Student: This site poses a mixed chemical problem. Greasy and aromatic side chains sit beside both positive and negative charges, and a nearby strand offers its backbone for hydrogen bonding. A binder has to cover the greasy part without stranding polar groups, and still answer the charges. The target is the proton-translocating NAD(P)(+) transhydrogenase of a Gammaproteobacteria bacterium, perhaps only one domain of it, and the binder is a nanobody.
Target sequence: MQIFFPKEETNEIRATILPEVAKKFIDLGIEVSVETGLGDKVFVSDDLYAQAGAKICNDSNEALSGADIVCKINKPSSNQVALLKKNAIFVSFLDPFNEERTSF
Starting nanobody: EVQLVESGGGLVQAGGSLRLSCAASGFDFSSAHLTWYRQAPGKEREWVAAISSRGIPDYADSVKGRFTISRDNSKNTVYLQMNSLKPEDTAVYYCNVEDSLSEWIAVYYWGQGTQVTVSS

Predicted starting complex, target first:
């Protein structure tokens, strides 16, 4: 099972996952991938995620296409949805009852 | 099992019209968000139009005024009426549904697609 954590949009200052939690998932046998720069705004380098055992992905499109689970803080863009494989699970704040949300 | 079956594609001359249908089953259709995507040869999948559970449509700029998305909850079907077709509309058209399990978790399903070819 592969979980991918894409980088958030420019205006988001939080990171979805920190290296300590990523290590806990990896210790459970989950493959964890993080997009390069995920931790930049919280001053956590890619090296710290890699030391925890996460794969650092430079190509978000490839990672989205291969992931079983994608986890973000903010809802997916239409471009991100376009890349998801069949039956992919997306975890984020989705706001499913917002009628202005039409991209997914 | 969730199933999405697209139909209504074909060959049409530029300026012509086609109506696509996506018949759905295996989930709560009335609460779902439905989206049309398309993929031209050698290109990535492109968002075209979406319709919310309450029937609110949205469109990509490239199709506004030419395409109309609609839904019929009694038939579990979403439609894409495509008018004033151009050769650049040539693509395989896919139906996509977001099945929201909670405010935090969604599963995305795809149909197999229907080919639309617009000749000049």
């Amino acid at each position: 099972m592969q979980i991918f954590f894409p980088k958030e949009e420019t205006n988001e200052i939080r990171a979805t996952i920190l290296p300590e939690v990523a290590k806990k998932f990896i210790d459970l046998g989950i493959e964890v991938s993080v997009e390069t720069g995920l931790g930049d705004k919280v001053f956590v380098s890619d090296d710290l995620y890699a030391q925890a055992g996460a794969k650092i992905c430079n190509d978000s499109n490839e990672a989205l296409s291969g992931a079983d689970i994608v986890c973000k803080i903010n809802k997916p863009s239409s471009n991100q949805v376009a890349l998801l494989k069949k039956n992919a699970i997306f975890v984020s704040f989705l706001d499913p009852f917002n009628e202005e949300r039409t991209s997914f | 099992e969730v199933q999405l079956v697209e139909s209504g594609g074909g060959l049409v001359q530029a300026g012509g019209s086609l109506r696509l249908s996506c018949a759905a089953s295996g989930f709560d259709f009335s609460s779902a968000h439905l989206t049309w995507y398309r993929q031209a040869p050698g290109k990535e999948r492109e968002w075209v139009a979406a319709i919310s559970s309450r029937g609110i449509p949205d469109y990509a700029d490239s199709v506004k005024g030419r395409f109309t998305i609609s839904r019929d909850n009694s038939k579990n079907t979403v439609y894409l009426q495509m008018n004033s077709l151009k050769p650049e509309d040539t693509a395989v058209y896919y139906c996509n549904v977001e099945d929201s399990l909670s405010e935090w978790i969604a599963v995305y399903y795809w149909g197999q697609g229907t080919q639309v070819t617009v000749s000049s």
How does the starting design sit there?

Tutor: Everything we discuss, structures and binding outcomes alike, is computed; none of it is measured. Numbering simply counts along each chain. In the starting model, CDR3 does most of the work. Binder Tyr108 lies against target Val81, Leu84 and Phe90, while its backbone hydrogen-bonds with Asn87 and Ala88. The backbones of Glu103, Trp104 and Ala106 pair with Leu94, Ser92 and Phe90. Binder Glu98 forms a salt bridge with target Arg101, and framework residues Tyr37, Glu44, Trp47 and Trp110 add contacts at the edge.

Student: Start with Tyr108 in CDR3. Will Tyr108 to Glu let the binder engage the target more strongly?

Tutor: No, far less strongly, by prediction. Tyr108 touches Val81, Leu84 and Phe90, and the model can't place the Glu108 variant reliably. A likely reason is that a negative charge suits those nonpolar neighbours poorly. The working design stays as it was.

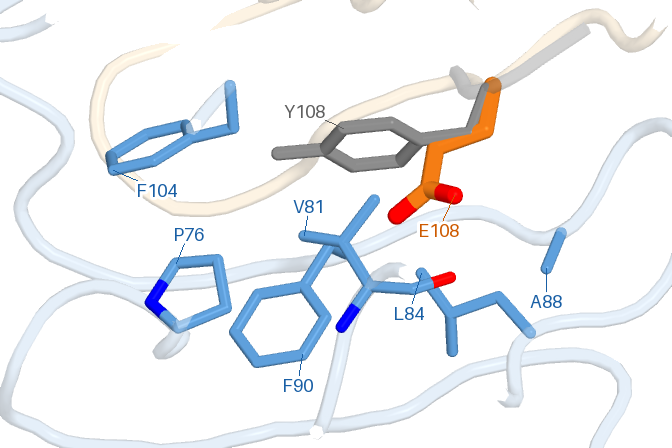
Close-up of Tyr108 to Glu laid onto the earlier design's pose, with the old side chain gray, the new one orange, and target Pro76, Val81, Leu84, Ala88, Phe90 and Phe104 blue. These views use one predicted model apiece and draw its polar contacts as dashes; the text goes by what most predictions agree on, which may be fewer bonds.

Student: Now two CDR3 substitutions together, Trp104 to Phe and Tyr108 to His. Is their effect on affinity positive, negative or null?

Tutor: Negative, the model predicts. Trp104 rests on target Phe93 and pairs with Ser92 through its backbone; Tyr108 covers the greasy patch. Neither new residue gets a dependable placement. Histidine is smaller and more polar than tyrosine, which may suit the patch less, but the pair can't be separated. The working design is unchanged.

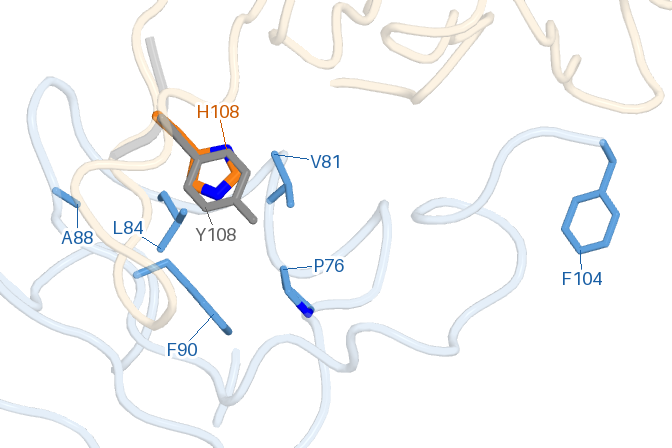
Close-up of Tyr108 to His, with target Pro76, Val81, Leu84, Ala88, Phe90 and Phe104.

Student: Ser52 in CDR2 only grazes target Thr102. Could Ser52 to Phe boost the avidity of the binder for the target?

Tutor: No, predicted binding likely stays level. Phe52 does find a new contact, lying against target Arg101, but His33 in CDR1 loses its contact with Phe104. One plausible reading is that the gain and the loss offset each other. The substitution isn't carried forward.

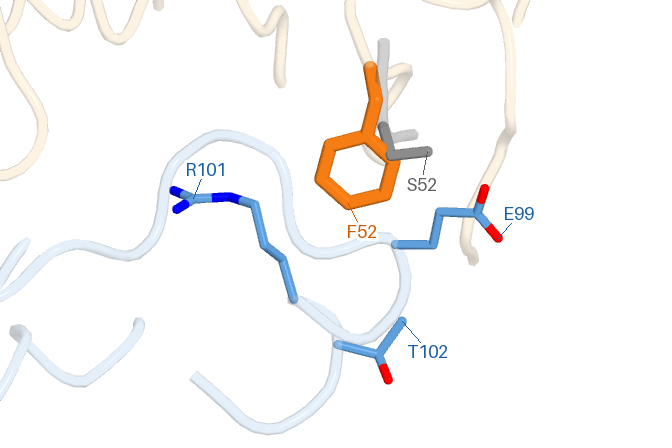
Close-up of Ser52 to Phe, with target Glu99, Arg101 and Thr102.

Student: If Trp104 to Phe and Tyr109 to Phe, both in CDR3, went into the binder, would the complex with the target be more or less stable?

Tutor: Less stable, according to the prediction. Before the change, Trp104 contacts Phe93 and pairs with Ser92, while Tyr109 sits on target Asn87. Afterwards the model is unsure where either phenylalanine goes. Both substitutions remove a polar group, which may matter beside polar Asn87, but this step can't say which one costs more. Neither is kept.

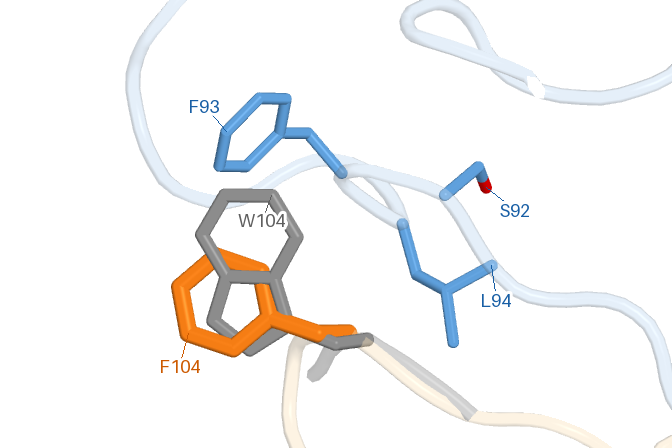
Close-up of Trp104 to Phe, with target Ser92, Phe93 and Leu94.

Student: Take Ala50 to Val in CDR2 with Tyr109 to Phe in CDR3. Could you describe how this variant fares against the target compared with the working design?

Tutor: It is predicted to fare worse. Ala50 has no steady target contact to lose, whereas Tyr109 touches Asn87. The variant's own contacts are uncertain. Losing the tyrosine's hydroxyl beside Asn87 may contribute, though Val50 could share the blame. The working design stands.

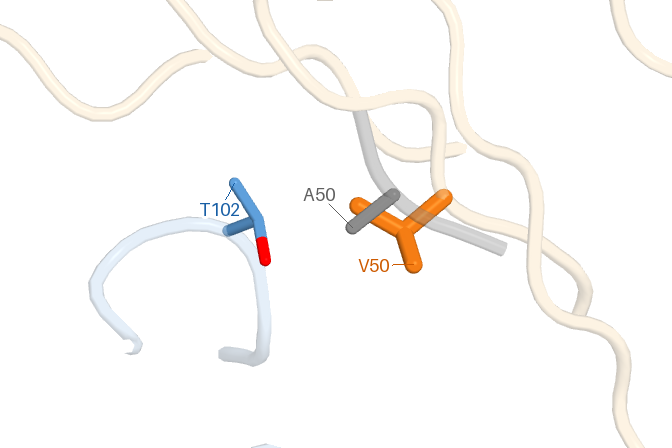
Close-up of Ala50 to Val, with target Thr102.

Student: Ile105, in CDR3, lightly touches target Ile89, Phe90, Val91 and Leu94. Will Ile105 to Leu let the binder engage the target more strongly?

Tutor: No, about as strongly, in the model's estimate. Leu105 keeps light contacts with Ile89, Phe90 and Val91, as one might expect from a side chain of the same size and greasiness. Elsewhere, His33 loses Phe104 and Glu98 loses its salt bridge with Arg101, yet the predicted outcome hardly moves; the contacts don't explain why. The working design keeps Ile105.

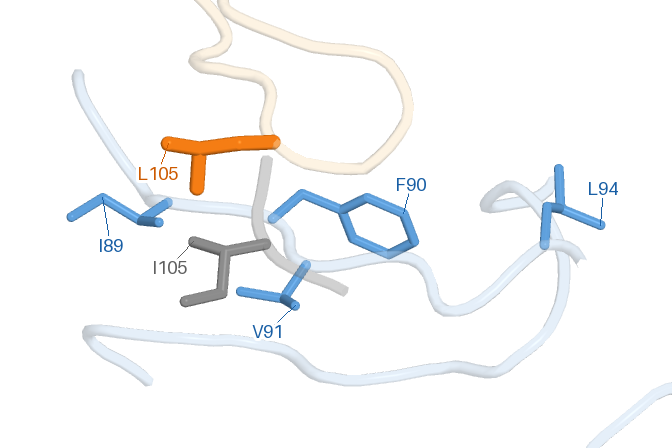
Close-up of Ile105 to Leu, with target Ile89, Phe90, Val91 and Leu94.

Student: Now Ala106 to Ser and Tyr108 to Glu, both in CDR3. Is their combined effect on affinity positive, negative or null?

Tutor: Negative, and strongly so, by prediction. Ala106 pairs with Phe90 through its backbone, and Tyr108 covers Val81, Leu84 and Phe90. No reliable arrangement emerges for the variant. Glu108 alone is already predicted to be very costly, so its charge probably matters here too; what Ser106 adds is unknown. Neither is adopted.

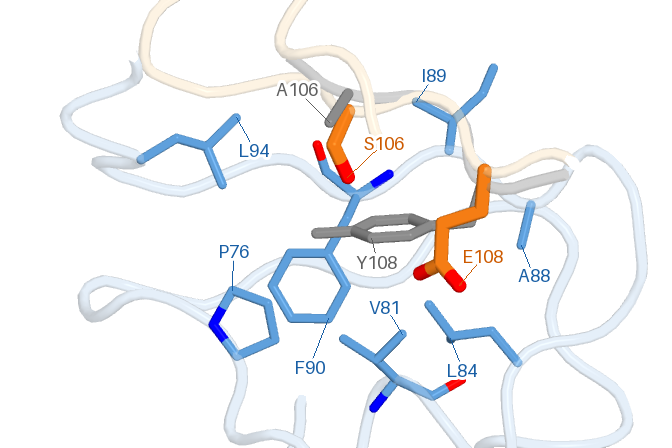
Close-up of Tyr108 to Glu and Ala106 to Ser laid onto the earlier design's pose, with target Pro76, Val81, Leu84, Ala88, Ile89, Phe90 and Leu94.

Student: In CDR2, Arg54 and Asp58 have no steady target contacts. Could Arg54 to Lys with Asp58 to Asn boost the avidity of the binder for the target?

Tutor: No, binding likely stays level in the prediction. New contacts do appear: Lys54 lies against target Glu99, and Asn58 hydrogen-bonds to Thr102. Both make chemical sense, one pairing opposite charges and the other polar groups, but the contacts don't explain why they bring no predicted gain. The working design remains the same.

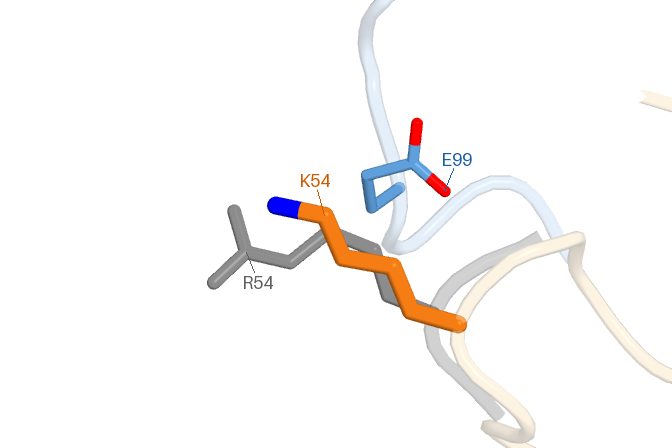
Close-up of Arg54 to Lys, with target Glu99.

Student: If Ile56 to Leu in CDR2 and Tyr108 to Leu in CDR3 went in together, would the complex be more or less stable?

Tutor: Less stable, the model suggests. Ile56 only brushes Thr102, while Tyr108 has a broad contact with Val81, Leu84 and Phe90. The new side chains can't be placed with any assurance. Leucine is greasy but lacks an aromatic ring, so it may fill Tyr108's place less well; Leu56's share stays open. Both are dropped.

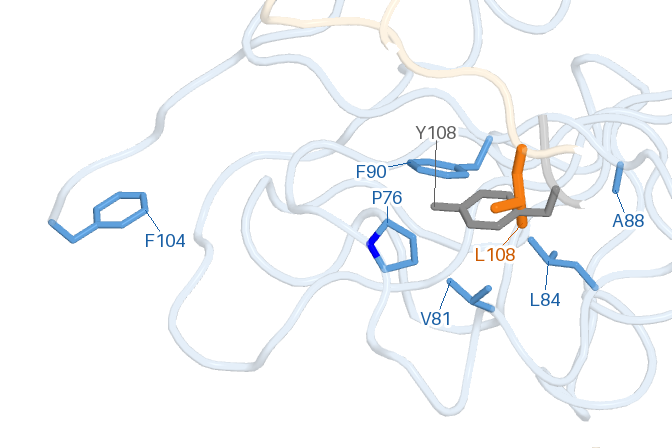
Close-up of Tyr108 to Leu, with target Pro76, Val81, Leu84, Ala88, Phe90 and Phe104.

Student: Consider Ala106 to Val alone, in CDR3. How does it fare against the target compared with the working design?

Tutor: It fares worse, by prediction. Ala106 contributes a backbone hydrogen bond with target Phe90, and that contact can't be confirmed for Val106. Since this is a single substitution, the predicted loss belongs to it. Valine's extra bulk may not fit well here. Ala106 stays.

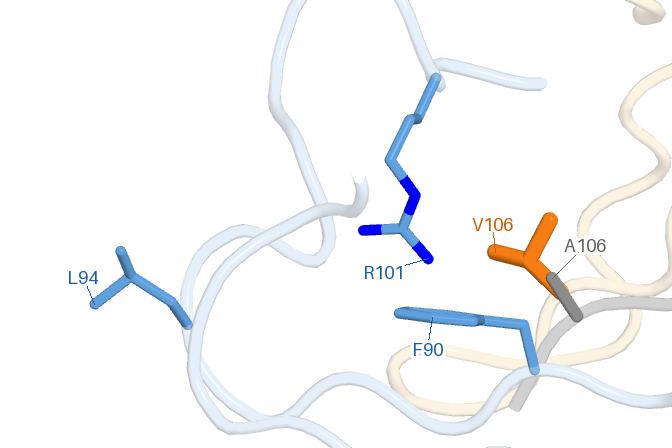
Close-up of Ala106 to Val, with target Phe90, Leu94 and Arg101.

Student: Will Ile105 to Lys plus Tyr108 to Met, both in CDR3, let the binder engage the target more strongly?

Tutor: No, far less strongly, in the model's view. Ile105 has light contacts with Ile89, Phe90, Val91 and Leu94, and Tyr108 covers the neighbouring greasy patch. No trustworthy contacts are predicted for the replacements. Lysine puts a charge near nonpolar residues, and methionine gives up an aromatic ring; either or both could be responsible. The working design is untouched.

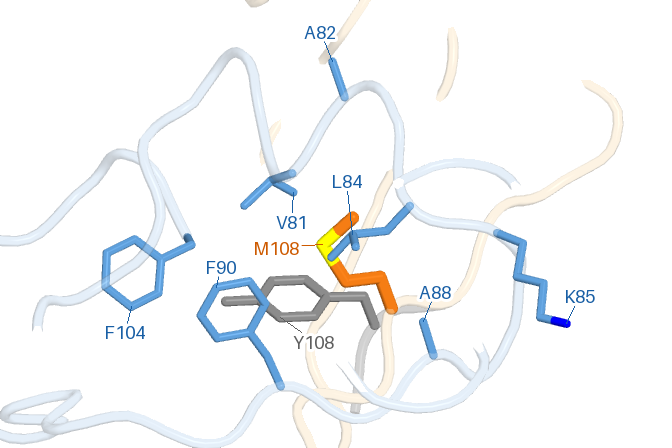
Close-up of Tyr108 to Met laid onto the earlier design's pose, with target Val81, Ala82, Leu84, Lys85, Ala88, Phe90 and Phe104.

Student: Next, Asp58 to Glu in CDR2 with Glu98 to Asn in CDR3. Is the effect on affinity positive, negative or null?

Tutor: Negative, as predicted. Asp58 has no steady contact, but Glu98 forms a salt bridge with target Arg101 and touches Phe104. Asparagine is uncharged and can't form that salt bridge, a possible reason for the drop. Some doubt remains, because Ile105 to Leu also loses the bridge at little predicted cost, and Glu58 may play a part. Neither is carried forward.

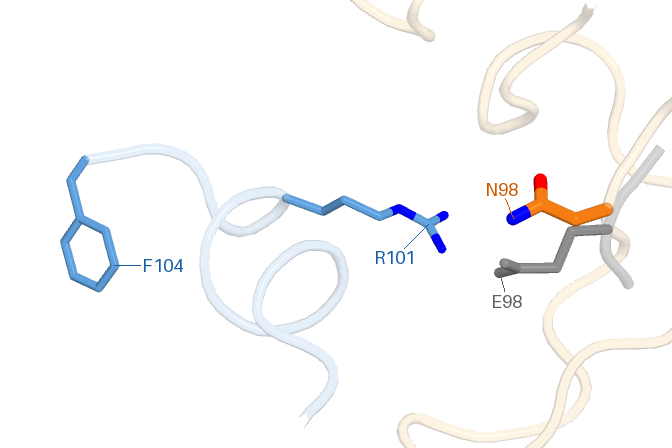
Close-up of Glu98 to Asn, with target Arg101 and Phe104.

Student: Trp104 to Val, by itself, removes a large aromatic side chain from CDR3. Could it boost the avidity of the binder for the target?

Tutor: No, predicted binding likely stays level. Val104 still touches target Phe93, though the backbone hydrogen bond with Ser92 disappears. Val107 also gains a contact with Ile89, which may help offset the loss. So this position seems to tolerate a smaller greasy residue. Trp104 remains in the working design.

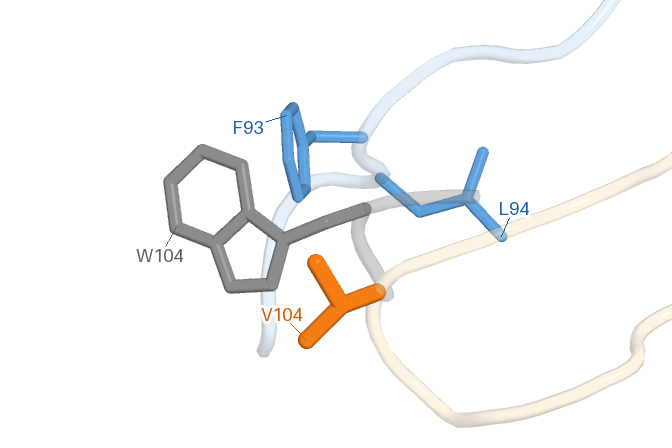
Close-up of Trp104 to Val, the old binder laid onto the new pose, with target Phe93 and Leu94.

Student: If Asn96 to Ser and Ile105 to Pro, both in CDR3, went into the binder, would the complex be more or less stable?

Tutor: Much less stable, by prediction. Asn96 grazes Val81, and Ile105 grazes Ile89, Phe90, Val91 and Leu94. The variant's placement is unreliable. Such light contacts don't account for so large a drop, and the two substitutions can't be told apart. Both are set aside.

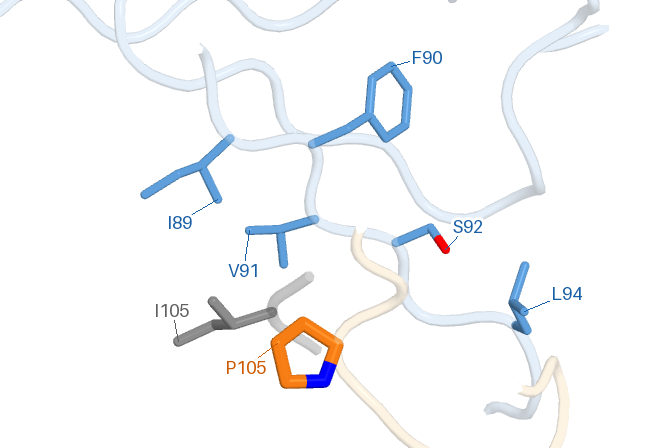
Close-up of Ile105 to Pro, with target Ile89, Phe90, Val91, Ser92 and Leu94.

Student: Try Asp58 to Ser in CDR2 with Tyr108 to Phe in CDR3. Briefly, how does this variant fare compared with the working design?

Tutor: It is expected to fare worse. Asp58 has no steady contact, and Tyr108 has its usual greasy neighbours. Phe108 keeps the ring and loses only the hydroxyl, yet the model can't settle the variant's contacts. Nothing here shows which substitution is responsible. The working design holds.

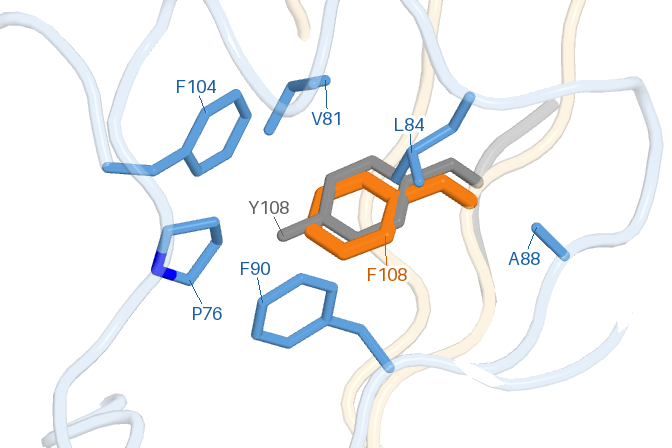
Close-up of Tyr108 to Phe, with target Pro76, Val81, Leu84, Ala88, Phe90 and Phe104.

Student: Val107, in CDR3, touches target Asn87. Will Val107 to Trp let the binder engage the target more strongly?

Tutor: No, less strongly, the prediction says. The contact with Asn87 can no longer be relied on, and no dependable new one replaces it. Tryptophan is far larger than valine, so crowding is a reasonable suspicion. Val107 is retained.

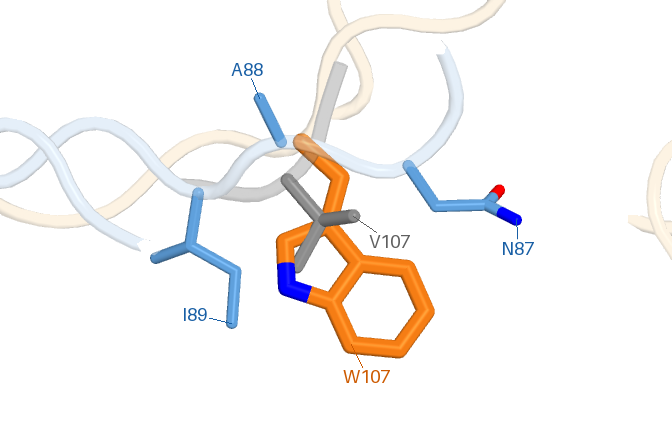
Close-up of Val107 to Trp, with target Asn87, Ala88 and Ile89.

Student: Now Ile56 to Tyr in CDR2 with Tyr109 to Asn in CDR3. Is the effect on affinity positive, negative or null?

Tutor: Positive, and large, by prediction. Ile56 merely brushes Thr102, whereas Tyr56 rests on both Glu99 and Thr102. Tyr109 only touches Asn87, whereas Asn109 also hydrogen-bonds to that residue's backbone and side chain. A polar side chain facing polar Asn87 is a sensible match, but the pair shares the credit. Both substitutions enter the working design.

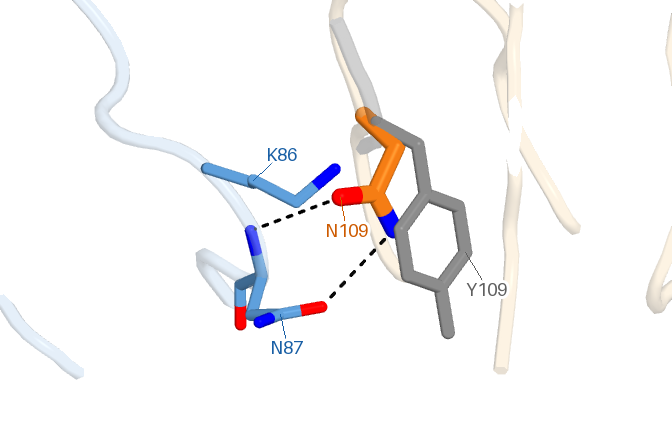
Close-up of Tyr109 to Asn, with target Lys86 and Asn87.

Student: With Tyr56 and Asn109 in place, Tyr108 touches Phe104 as well as Val81, Leu84 and Phe90. Could Tyr108 to Phe, now alone, boost the avidity of the binder for the target?

Tutor: Yes, it likely boosts binding, in the model's estimate. Phe108 keeps all four side-chain contacts and the backbone hydrogen bonds with Asn87 and Ala88. Elsewhere, His33 gains a hydrogen bond to the backbone of Pro96, and Arg45 touches Ala82. The tyrosine's hydroxyl has no recorded partner, so shedding it among nonpolar neighbours may help. Phe108 joins the working design.

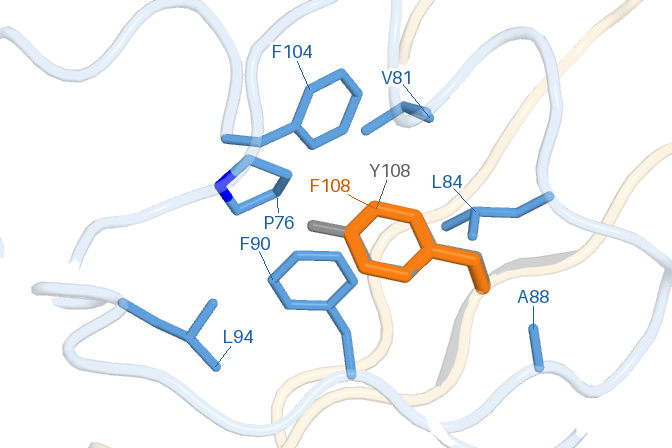
Close-up of Tyr108 to Phe, with target Pro76, Val81, Leu84, Ala88, Phe90, Leu94 and Phe104.

Student: In this working design, Arg54 of CDR2 forms a salt bridge with target Glu99. If Arg54 to Leu and Ile105 to Thr went in, would the complex be more or less stable?

Tutor: Much less stable, by prediction. Arg54 also hydrogen-bonds to the backbone of Phe97, while Ile105 makes only light greasy contacts. The variant gets no dependable placement. Leucine has no charge to pair with Glu99, a likely part of the loss, though Thr105 may add to it. Neither is adopted.

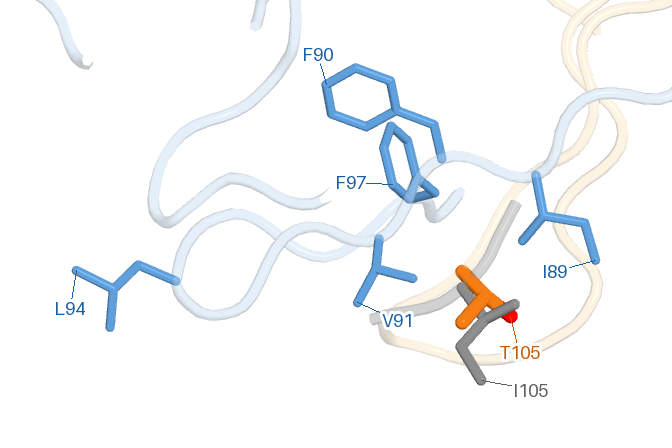
Close-up of Ile105 to Thr, with target Ile89, Phe90, Val91, Leu94 and Phe97.

Student: Which design comes out best overall?

Tutor: The one carrying Ile56 to Tyr, Tyr109 to Asn and Tyr108 to Phe, predicted to bind far better than the start.
Best design: EVQLVESGGGLVQAGGSLRLSCAASGFDFSSAHLTWYRQAPGKEREWVAAISSRGYPDYADSVKGRFTISRDNSKNTVYLQMNSLKPEDTAVYYCNVEDSLSEWIAVFNWGQGTQVTVSS

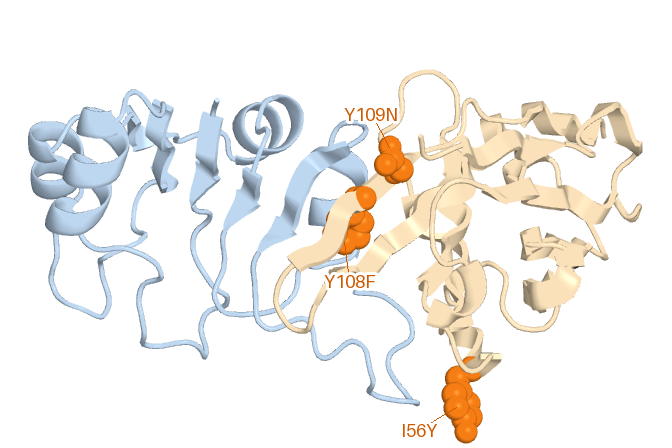
The whole final complex, with the target pale blue, the binder pale orange, and the side chains that differ from the start shown as orange spheres.

Student: So what does this target want from a binder?

Tutor: The predictions favor an aromatic, uncharged side chain at 108, against Val81, Leu84, Phe90 and Phe104. Glutamate there is very costly even alone, and phenylalanine helps once Tyr56 and Asn109 are present, though it does not when paired with Ser58 in the starting background. At 109, asparagine suits target Asn87, with the caveat that its gain arrives together with Tyr56, which reaches Glu99 and Thr102.

Around them, small Ala106 and modest Val107 look worth keeping, since the bulkier residues tried alone are predicted to weaken binding. Position 105 accepts isoleucine or leucine; lysine, proline and threonine all appear in much poorer variants, but never alone. Position 104 tolerates valine, so its tryptophan seems less critical than its size suggests.

For the charges, a positive side chain at 54 can meet Glu99, and Glu98 can meet Arg101, though the evidence for both is clouded by paired substitutions. Avoid putting charge into the greasy patch or bulk at 106 and 107. All of this is what the model favors; whether any of these designs really binds remains unknown.